# Exploring a minibinder for PhnG

The target is the phosphonate C-P lyase system protein PhnG from unclassified Syntrophaceae.

Target sequence: MKQMPVAPGKPLPEYIMQMPERAVRKLLGLVPAEEISIVHGPQTGLVMMSALDSFEEEFYLGEVLVTEVEVEYAGCRGYGMVVGDDAIRAMARASVEAVGASSNRILRERMNRFLNAEAKKLEARRRKEDSLIARTRVDFETMKRT

Starting binder sequence: DLRREFEEMLRRAEEAGLSDEEMIRALRQFFKYASKKFREMLKAAGDNPARQARLIRDWLDLLQMMLDEYAKIRRRSR

Predicted starting complex, target first:
Amino acid sequence: MKQMPVAPGKPLPEYIMQMPERAVRKLLGLVPAEEISIVHGPQTGLVMMSALDSFEEEFYLGEVLVTEVEVEYAGCRGYGMVVGDDAIRAMARASVEAVGASSNRILRERMNRFLNAEAKKLEARRRKEDSLIARTRVDFETMKRT
Amino acid sequence: DLRREFEEMLRRAEEAGLSDEEMIRALRQFFKYASKKFREMLKAAGDNPARQARLIRDWLDLLQMMLDEYAKIRRRSR
């Protein structure tokens, strides 16, 4: 049958990047530490995200600092690669993937409920920001003297 | 907007059956395009801090989405 897994309109793991750190730590803490193991990382690196374009002569190379980690939970792998030097969010994304792939439906559903609650908070905050921005919007022409 | 444009690019890439190498090139081309648009949107926001903060958060989210696609390719090579 059809699945509508994301109530706020985005895949739930995307909200990990927007959540406050304390919420990310709480999400990660749902997984008993003795049940998850690190396969690789957390480790920072650079990913080249821009094209070389000699036609424009001069260009800025876009190197993106990332943190990557791989974990294992109940025989299932999870991988997290995130923008920035952010081991906690990399771990959280990897853990959500590993648990999601596992046979532990109770923990998977518990993590998904936590994420859904946080996603709803973040979407409500965004709607309030939309309202505020609409009331204070200044078009480019009115602001060009600054 | 840029998120929707990225999702459309991914859909077309899937339909066209792009190789991993072709997909990396598409991601790099989109990154160049999107970063230029982001800078233009920041200029249009002027000194409006709420609008600037929103644009920066949206940019970081988009950058993460692009990184997720790169990570999928990297996992396949392993």

Every structure and binding effect described here is a computational prediction, not a measurement.

## 1. Position 65

What happens when the starting design, our first template, receives M65->E in its third helix?

Prediction: The mutant ranks worse. Methionine only grazes target E14, whereas glutamate sets a negative charge beside it. Binder R3 also loses its salt bridge to E14, and binder D68 now lies near that acid, so charge repulsion is a likely cause.

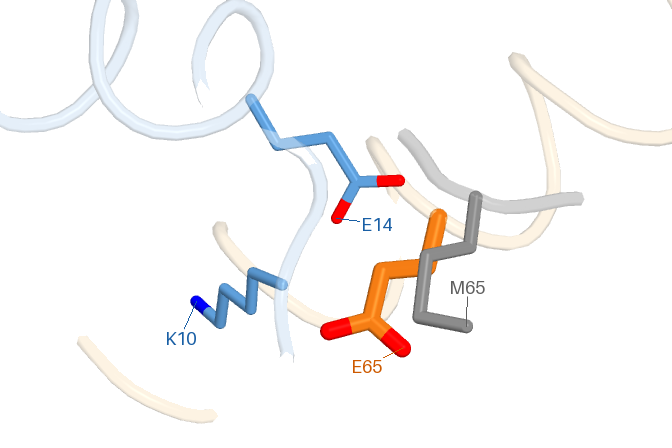
M65->E near target K10 and E14, with the old side chain gray, the new one orange and target residues blue, as in all close-ups. Here and below, any dashes link polar atoms that lie close in one sampled model; a bond that most other predictions lack is treated as absent in the text.

## 2. Position 54

How does R54->N, also in helix 3, affect the template?

Prediction: It brings a large predicted loss. Despite the like charge of target R126, arginine rests against that residue and I133 while forming salt bridges with target E129 and D130. Short, neutral asparagine keeps only a contact with E129, which suggests that reach and charge matter here.

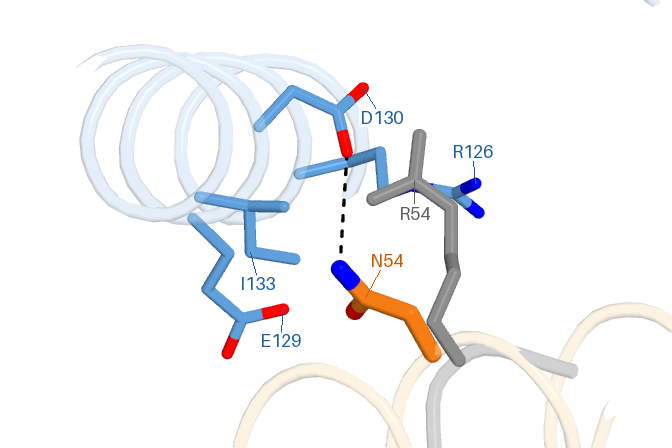
R54->N with target R126, E129, D130 and I133.

## 3. Positions 3, 43, 47 and 75

What do R3->Y, K43->L, D47->N and R75->N do together?

Prediction: The combination is predicted to be harmful. In helix 1, R3 gives up its salt bridge to target E14 for a tyrosine that hardly meets the surface. In helix 3, N75 still touches target Y79 but lacks arginine's bridge to target E97. Binder positions 43 and 47 make no lasting contact either way, leaving the lost charge pairs as the likeliest explanation.

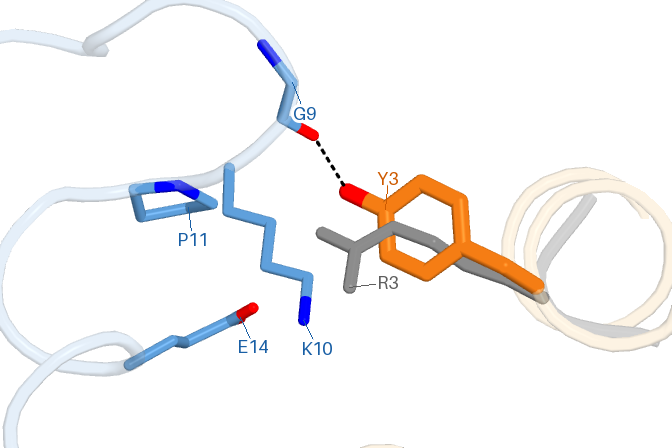
R3->Y with target G9, K10, P11 and E14.

## 4. Position 57

Does R57->K in helix 3 make a difference?

Prediction: The mutation is predicted to be harmless, ranking about level with the template, and is not adopted. Lysine preserves the salt bridge to target E129 and no longer sits close to the positive target R125. Either basic side chain seems to serve.

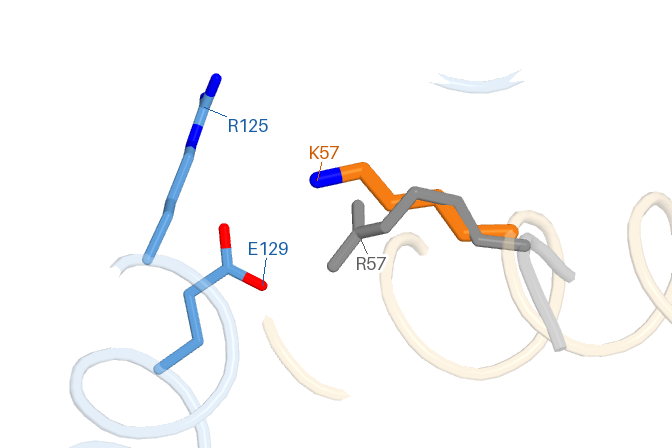
R57->K with target R125 and E129.

## 5. Position 54

How does the template respond to R54->W?

Prediction: The result is a predicted loss. Tryptophan is large enough to lie against target R126, E129, D130 and I133, but it cannot form arginine's salt bridges. Covering this patch apparently does not replace pairing with its acids.

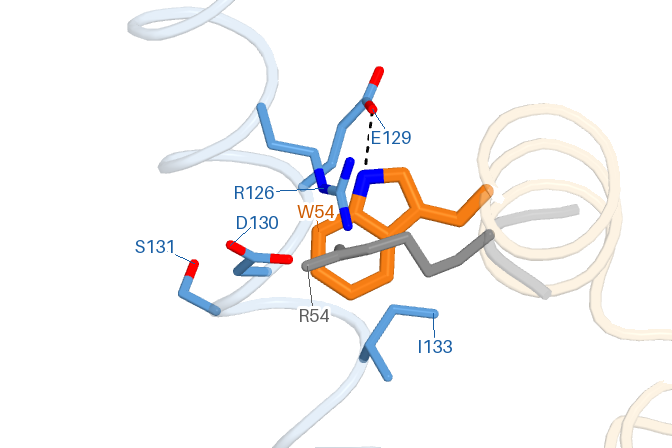
R54->W with target R126, E129, D130, S131 and I133.

## 6. Position 54

And what about R54->K?

Prediction: This mutant ranks worse. Lysine keeps the bridge to target D130 and the contact with I133, but loses the bridge to E129 and the packing against R126. Arginine's broad guanidinium group probably spans the neighboring acids better than lysine's compact amine.

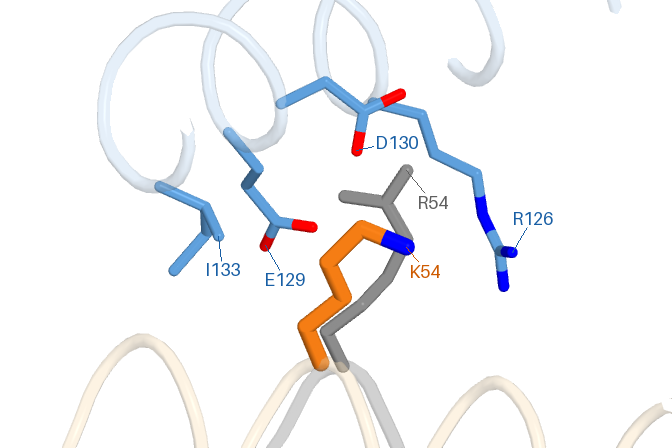
R54->K with target R126, E129, D130 and I133.

## 7. Position 64

What follows from Q64->R, midway along helix 3?

Prediction: The mutant ranks far worse, and its placement on the target is uncertain. Glutamine nestles against target M17, V82 and V83 and hydrogen-bonds to the strand backbone at M81 and V83. A longer, charged side chain may not fit there, though no reliable new contacts are available to confirm this.

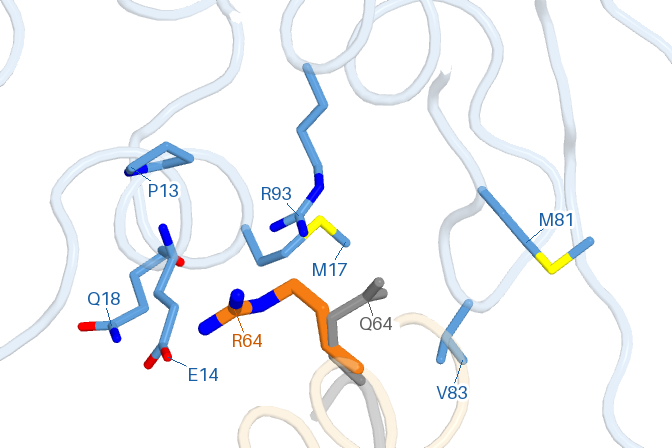
Q64->R laid onto the template's pose, with target residues including M17, M81, V83 and R93.

## 8. Positions 3, 61, 70 and 75

How do R3->V, D61->L, Y70->E and R75->K fare as a set?

Prediction: They are predicted to be harmful. V3 loses the bridge to target E14, leucine at 61 loses the hydrogen bond to target Q18, and the new glutamate at 70 abandons tyrosine's contact with target V47. K75 still pairs with target E97 but leaves Y79. Binder L67 also loses part of its hydrophobic seat, so the blame cannot be placed on one mutation.

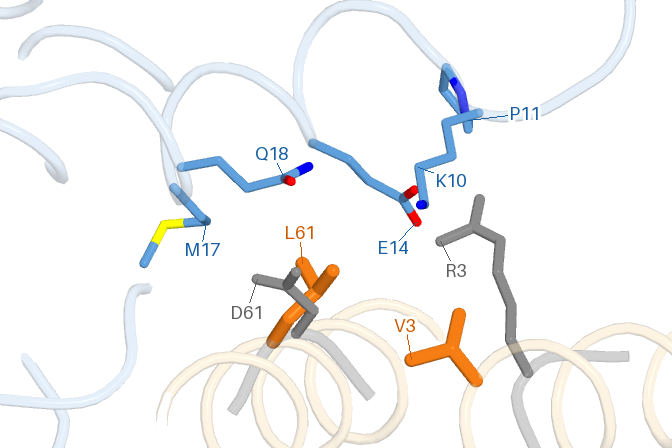
D61->L and R3->V with target K10, P11, E14, M17 and Q18.

## 9. Positions 43, 50 and 75

What is the effect of K43->Q, A50->V and R75->E?

Prediction: A large predicted loss results. Binder position 43 stays out of contact, and V50, early in helix 3, meets target I133 more fully than alanine does. At 75, a salt bridge with target E97 becomes a meeting of like charges, and the Y79 contact disappears. That reversal is the leading suspect, although it is not tested alone.

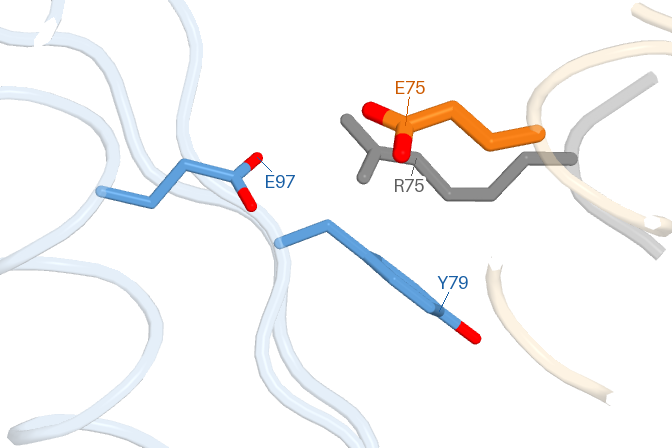
R75->E with target Y79 and E97.

## 10. Positions 54, 63 and 64

Where do R54->H, L63->P and Q64->N leave the design?

Prediction: It ranks far worse, with no dependable model of how it sits on the target. The mutations remove the arginine that bridges target E129 and D130, the leucine against target V64 and V83, and the glutamine that bonds to the target backbone. Proline may also distort helix 3. Any of these could contribute.

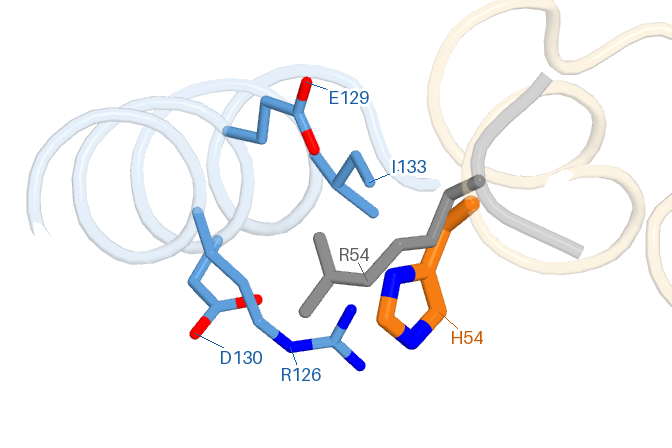
R54->H laid onto the template's pose, with target R126, E129, D130 and I133.

## 11. Position 31

What does F31->A do in helix 2?

Prediction: It gives a predicted gain and becomes the template. Phenylalanine lies against target M49, S50 and G62, while alanine only brushes M49 and S50. Lost contact does not itself explain an improvement, but the ring may crowd this surface, and removing it may let the binder settle.

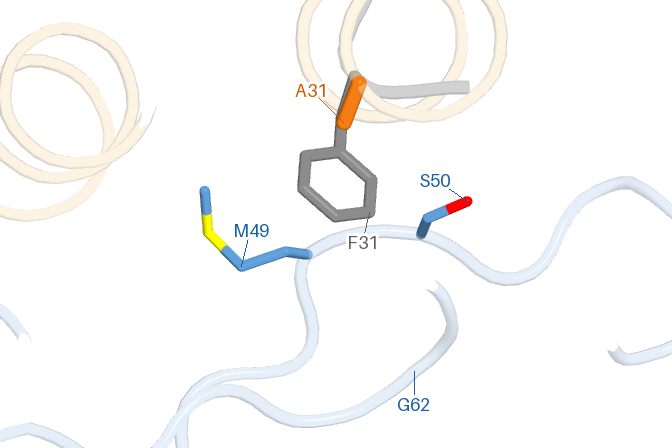
F31->A with target M49, S50 and G62.

## 12. Positions 28, 29, 39 and 50

On this new template, what comes of R28->Y, Q29->N, R39->Q and A50->K?

Prediction: The set is predicted to be very harmful. In helix 2, Y28 spreads over target M49, S50, A51 and L61 but loses arginine's hydrogen bond to the backbone of target M48. K50 makes less contact than alanine with hydrophobic target L132, and binder positions 29 and 39 have little or no contact. Bulk at 28 or charge at 50 may be responsible.

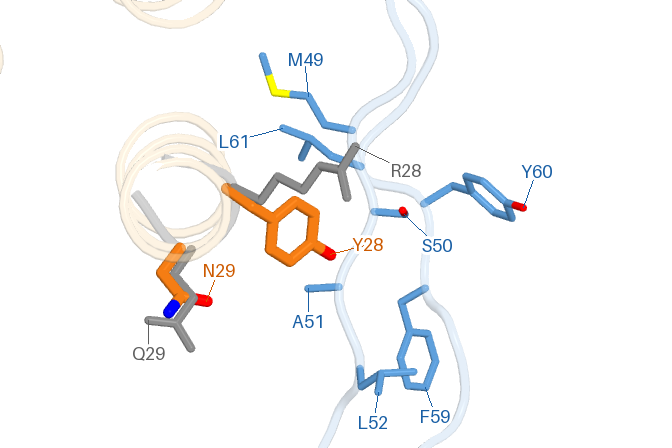
R28->Y and Q29->N with target residues including M49, S50, A51 and L61.

## 13. Positions 51, 61 and 67

How does helix 3 take R51->L, D61->E and L67->I?

Prediction: The mutant ranks better and replaces the template. L51 keeps the contact with target I133 without placing a positive charge near target R137. The longer E61 retains the hydrogen bond to target Q18 and adds a salt bridge to target K10. I67 stays on target V47, V66, M81 and V83, trading V82 for M49. Improved charge matching and hydrophobic fit are both plausible contributors.

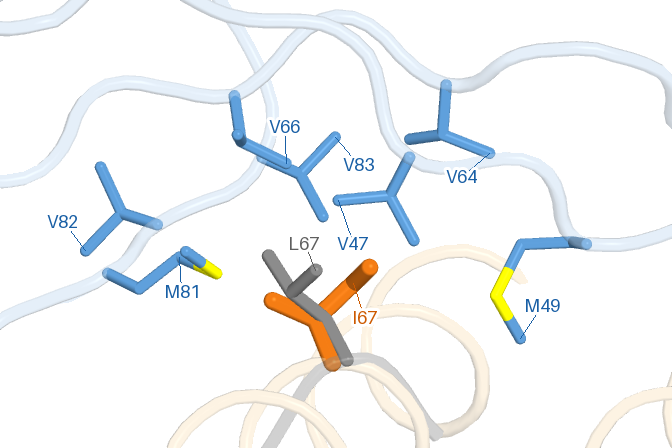
L67->I with target V47, M49, V64, V66, M81, V82 and V83.

## 14. Positions 59, 74 and 75

What changes with W59->V, R74->T and R75->N, all in helix 3?

Prediction: The design shows a predicted loss. Valine cannot reach target L61 as tryptophan does. T74 and N75 forfeit salt bridges to target E68 and E97 respectively, although N75 stays against target Y79. These shorter, uncharged side chains seem to leave useful partners unmet.

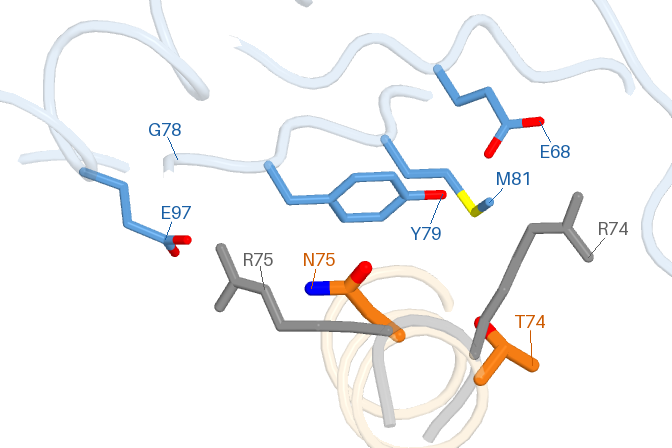
R75->N and R74->T with target E68, G78, Y79, M81 and E97.

## 15. Positions 63, 65 and 75

How do L63->K, M65->D and R75->H compare with the template?

Prediction: Together they rank worse. K63 brings charge to a hydrophobic patch, keeping target V83 but losing V64. D65 puts an acid beside target E14, echoing the first mutant. H75 touches target Y79 without bridging to E97. Each is a plausible cost.

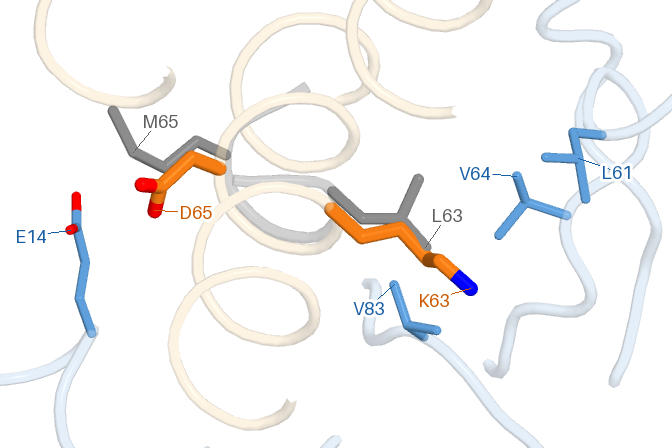
L63->K and M65->D with target E14, L61, V64 and V83.

## 16. Positions 28, 32, 50 and 78

What is the outcome of R28->K, K32->G, A50->L and R78->Q?

Prediction: This set is predicted to be helpful and becomes the template. K28 lies against target M49 and S50, without the backbone bond to M48, and G32 drops a salt bridge to target E56. At the binder's tail, Q78 sheds both a bridge to target E70 and a like-charge encounter with target R77. L50 gains contact with target L132, and binder I67 now reaches target V64. The added hydrophobic contact may outweigh the lost polar bonds, but no mutation is isolated.

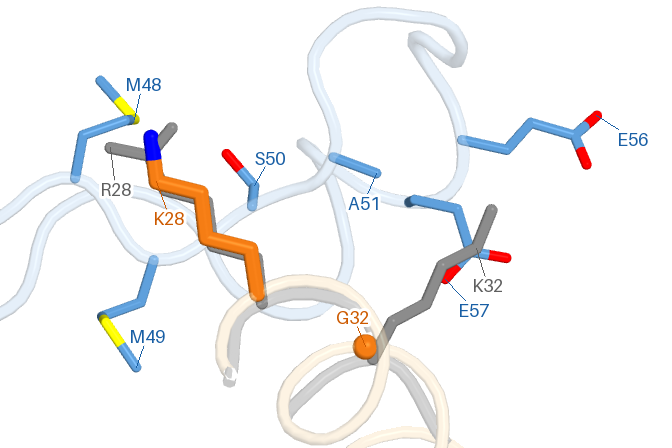
R28->K and K32->G with target M48, M49, S50, A51, E56 and E57.

## 17. Positions 33, 54 and 63

What happens with Y33->F, R54->S and L63->H?

Prediction: The mutant ranks worse. Binder position 33 has no stable contact in either form. Serine loses the bridges to target E129 and D130 and only skims I133, while H63 moves from target V83 toward L61, keeping V64. Binder R57 picks up a bridge to D130, but this apparently does not compensate.

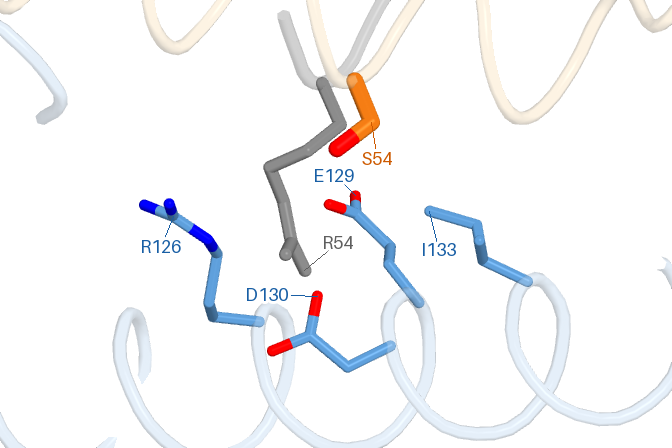
R54->S with target R126, E129, D130 and I133.

## What the target wants

The best design is mutant 16, which carries R28->K, F31->A, K32->G, A50->L, R51->L, D61->E, L67->I and R78->Q. It ranks far better than the starting design, and its interface is modelled with confidence.

Final binder sequence: DLRREFEEMLRRAEEAGLSDEEMIRALKQFAGYASKKFREMLKAAGDNPLLQARLIRDWLELLQMMIDEYAKIRRRSQ

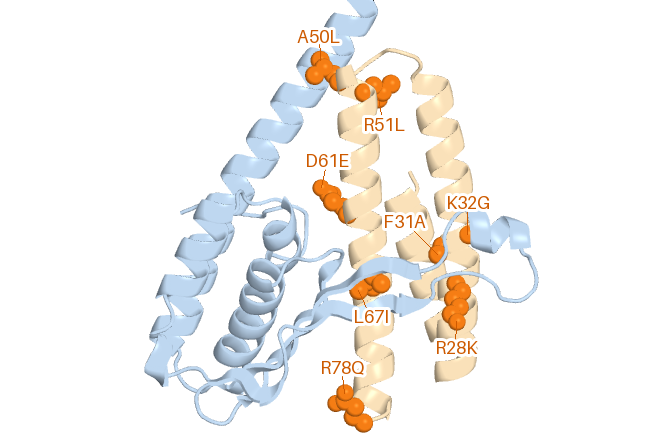
The final complex, with the target pale blue, the binder pale orange and side chains that differ from the start as orange spheres.

The predictions favor an interface carried mainly by binder helix 3. At its center, hydrophobic L63, I67, Y70 and A71 cover the target strands around V47, V64, V66, M81 and V83, while neutral Q64 hydrogen-bonds to their backbone. Nearby, binder W59 meets target L61, and binder L50 meets target L132.

Around this center, the models favor matched charges. Binder position 54 prefers arginine to every alternative tried, probably because it pairs with both target E129 and D130, whereas position 57 accepts arginine or lysine. Binder E61 suits target K10 and Q18. Binder R3, D58, D68 and R75 pair with target E14, R126, R93 and E97 respectively. Every mutant that replaces R3 or R75 ranks lower, though always with other mutations present.

The predictions argue against acids at binder positions 65 and 75, arginine at 64, and polar residues or proline at 63, with the evidence at 63 and 75 coming only from combinations. In helix 2, they favor alanine over phenylalanine at position 31, so more contact is not always an advantage.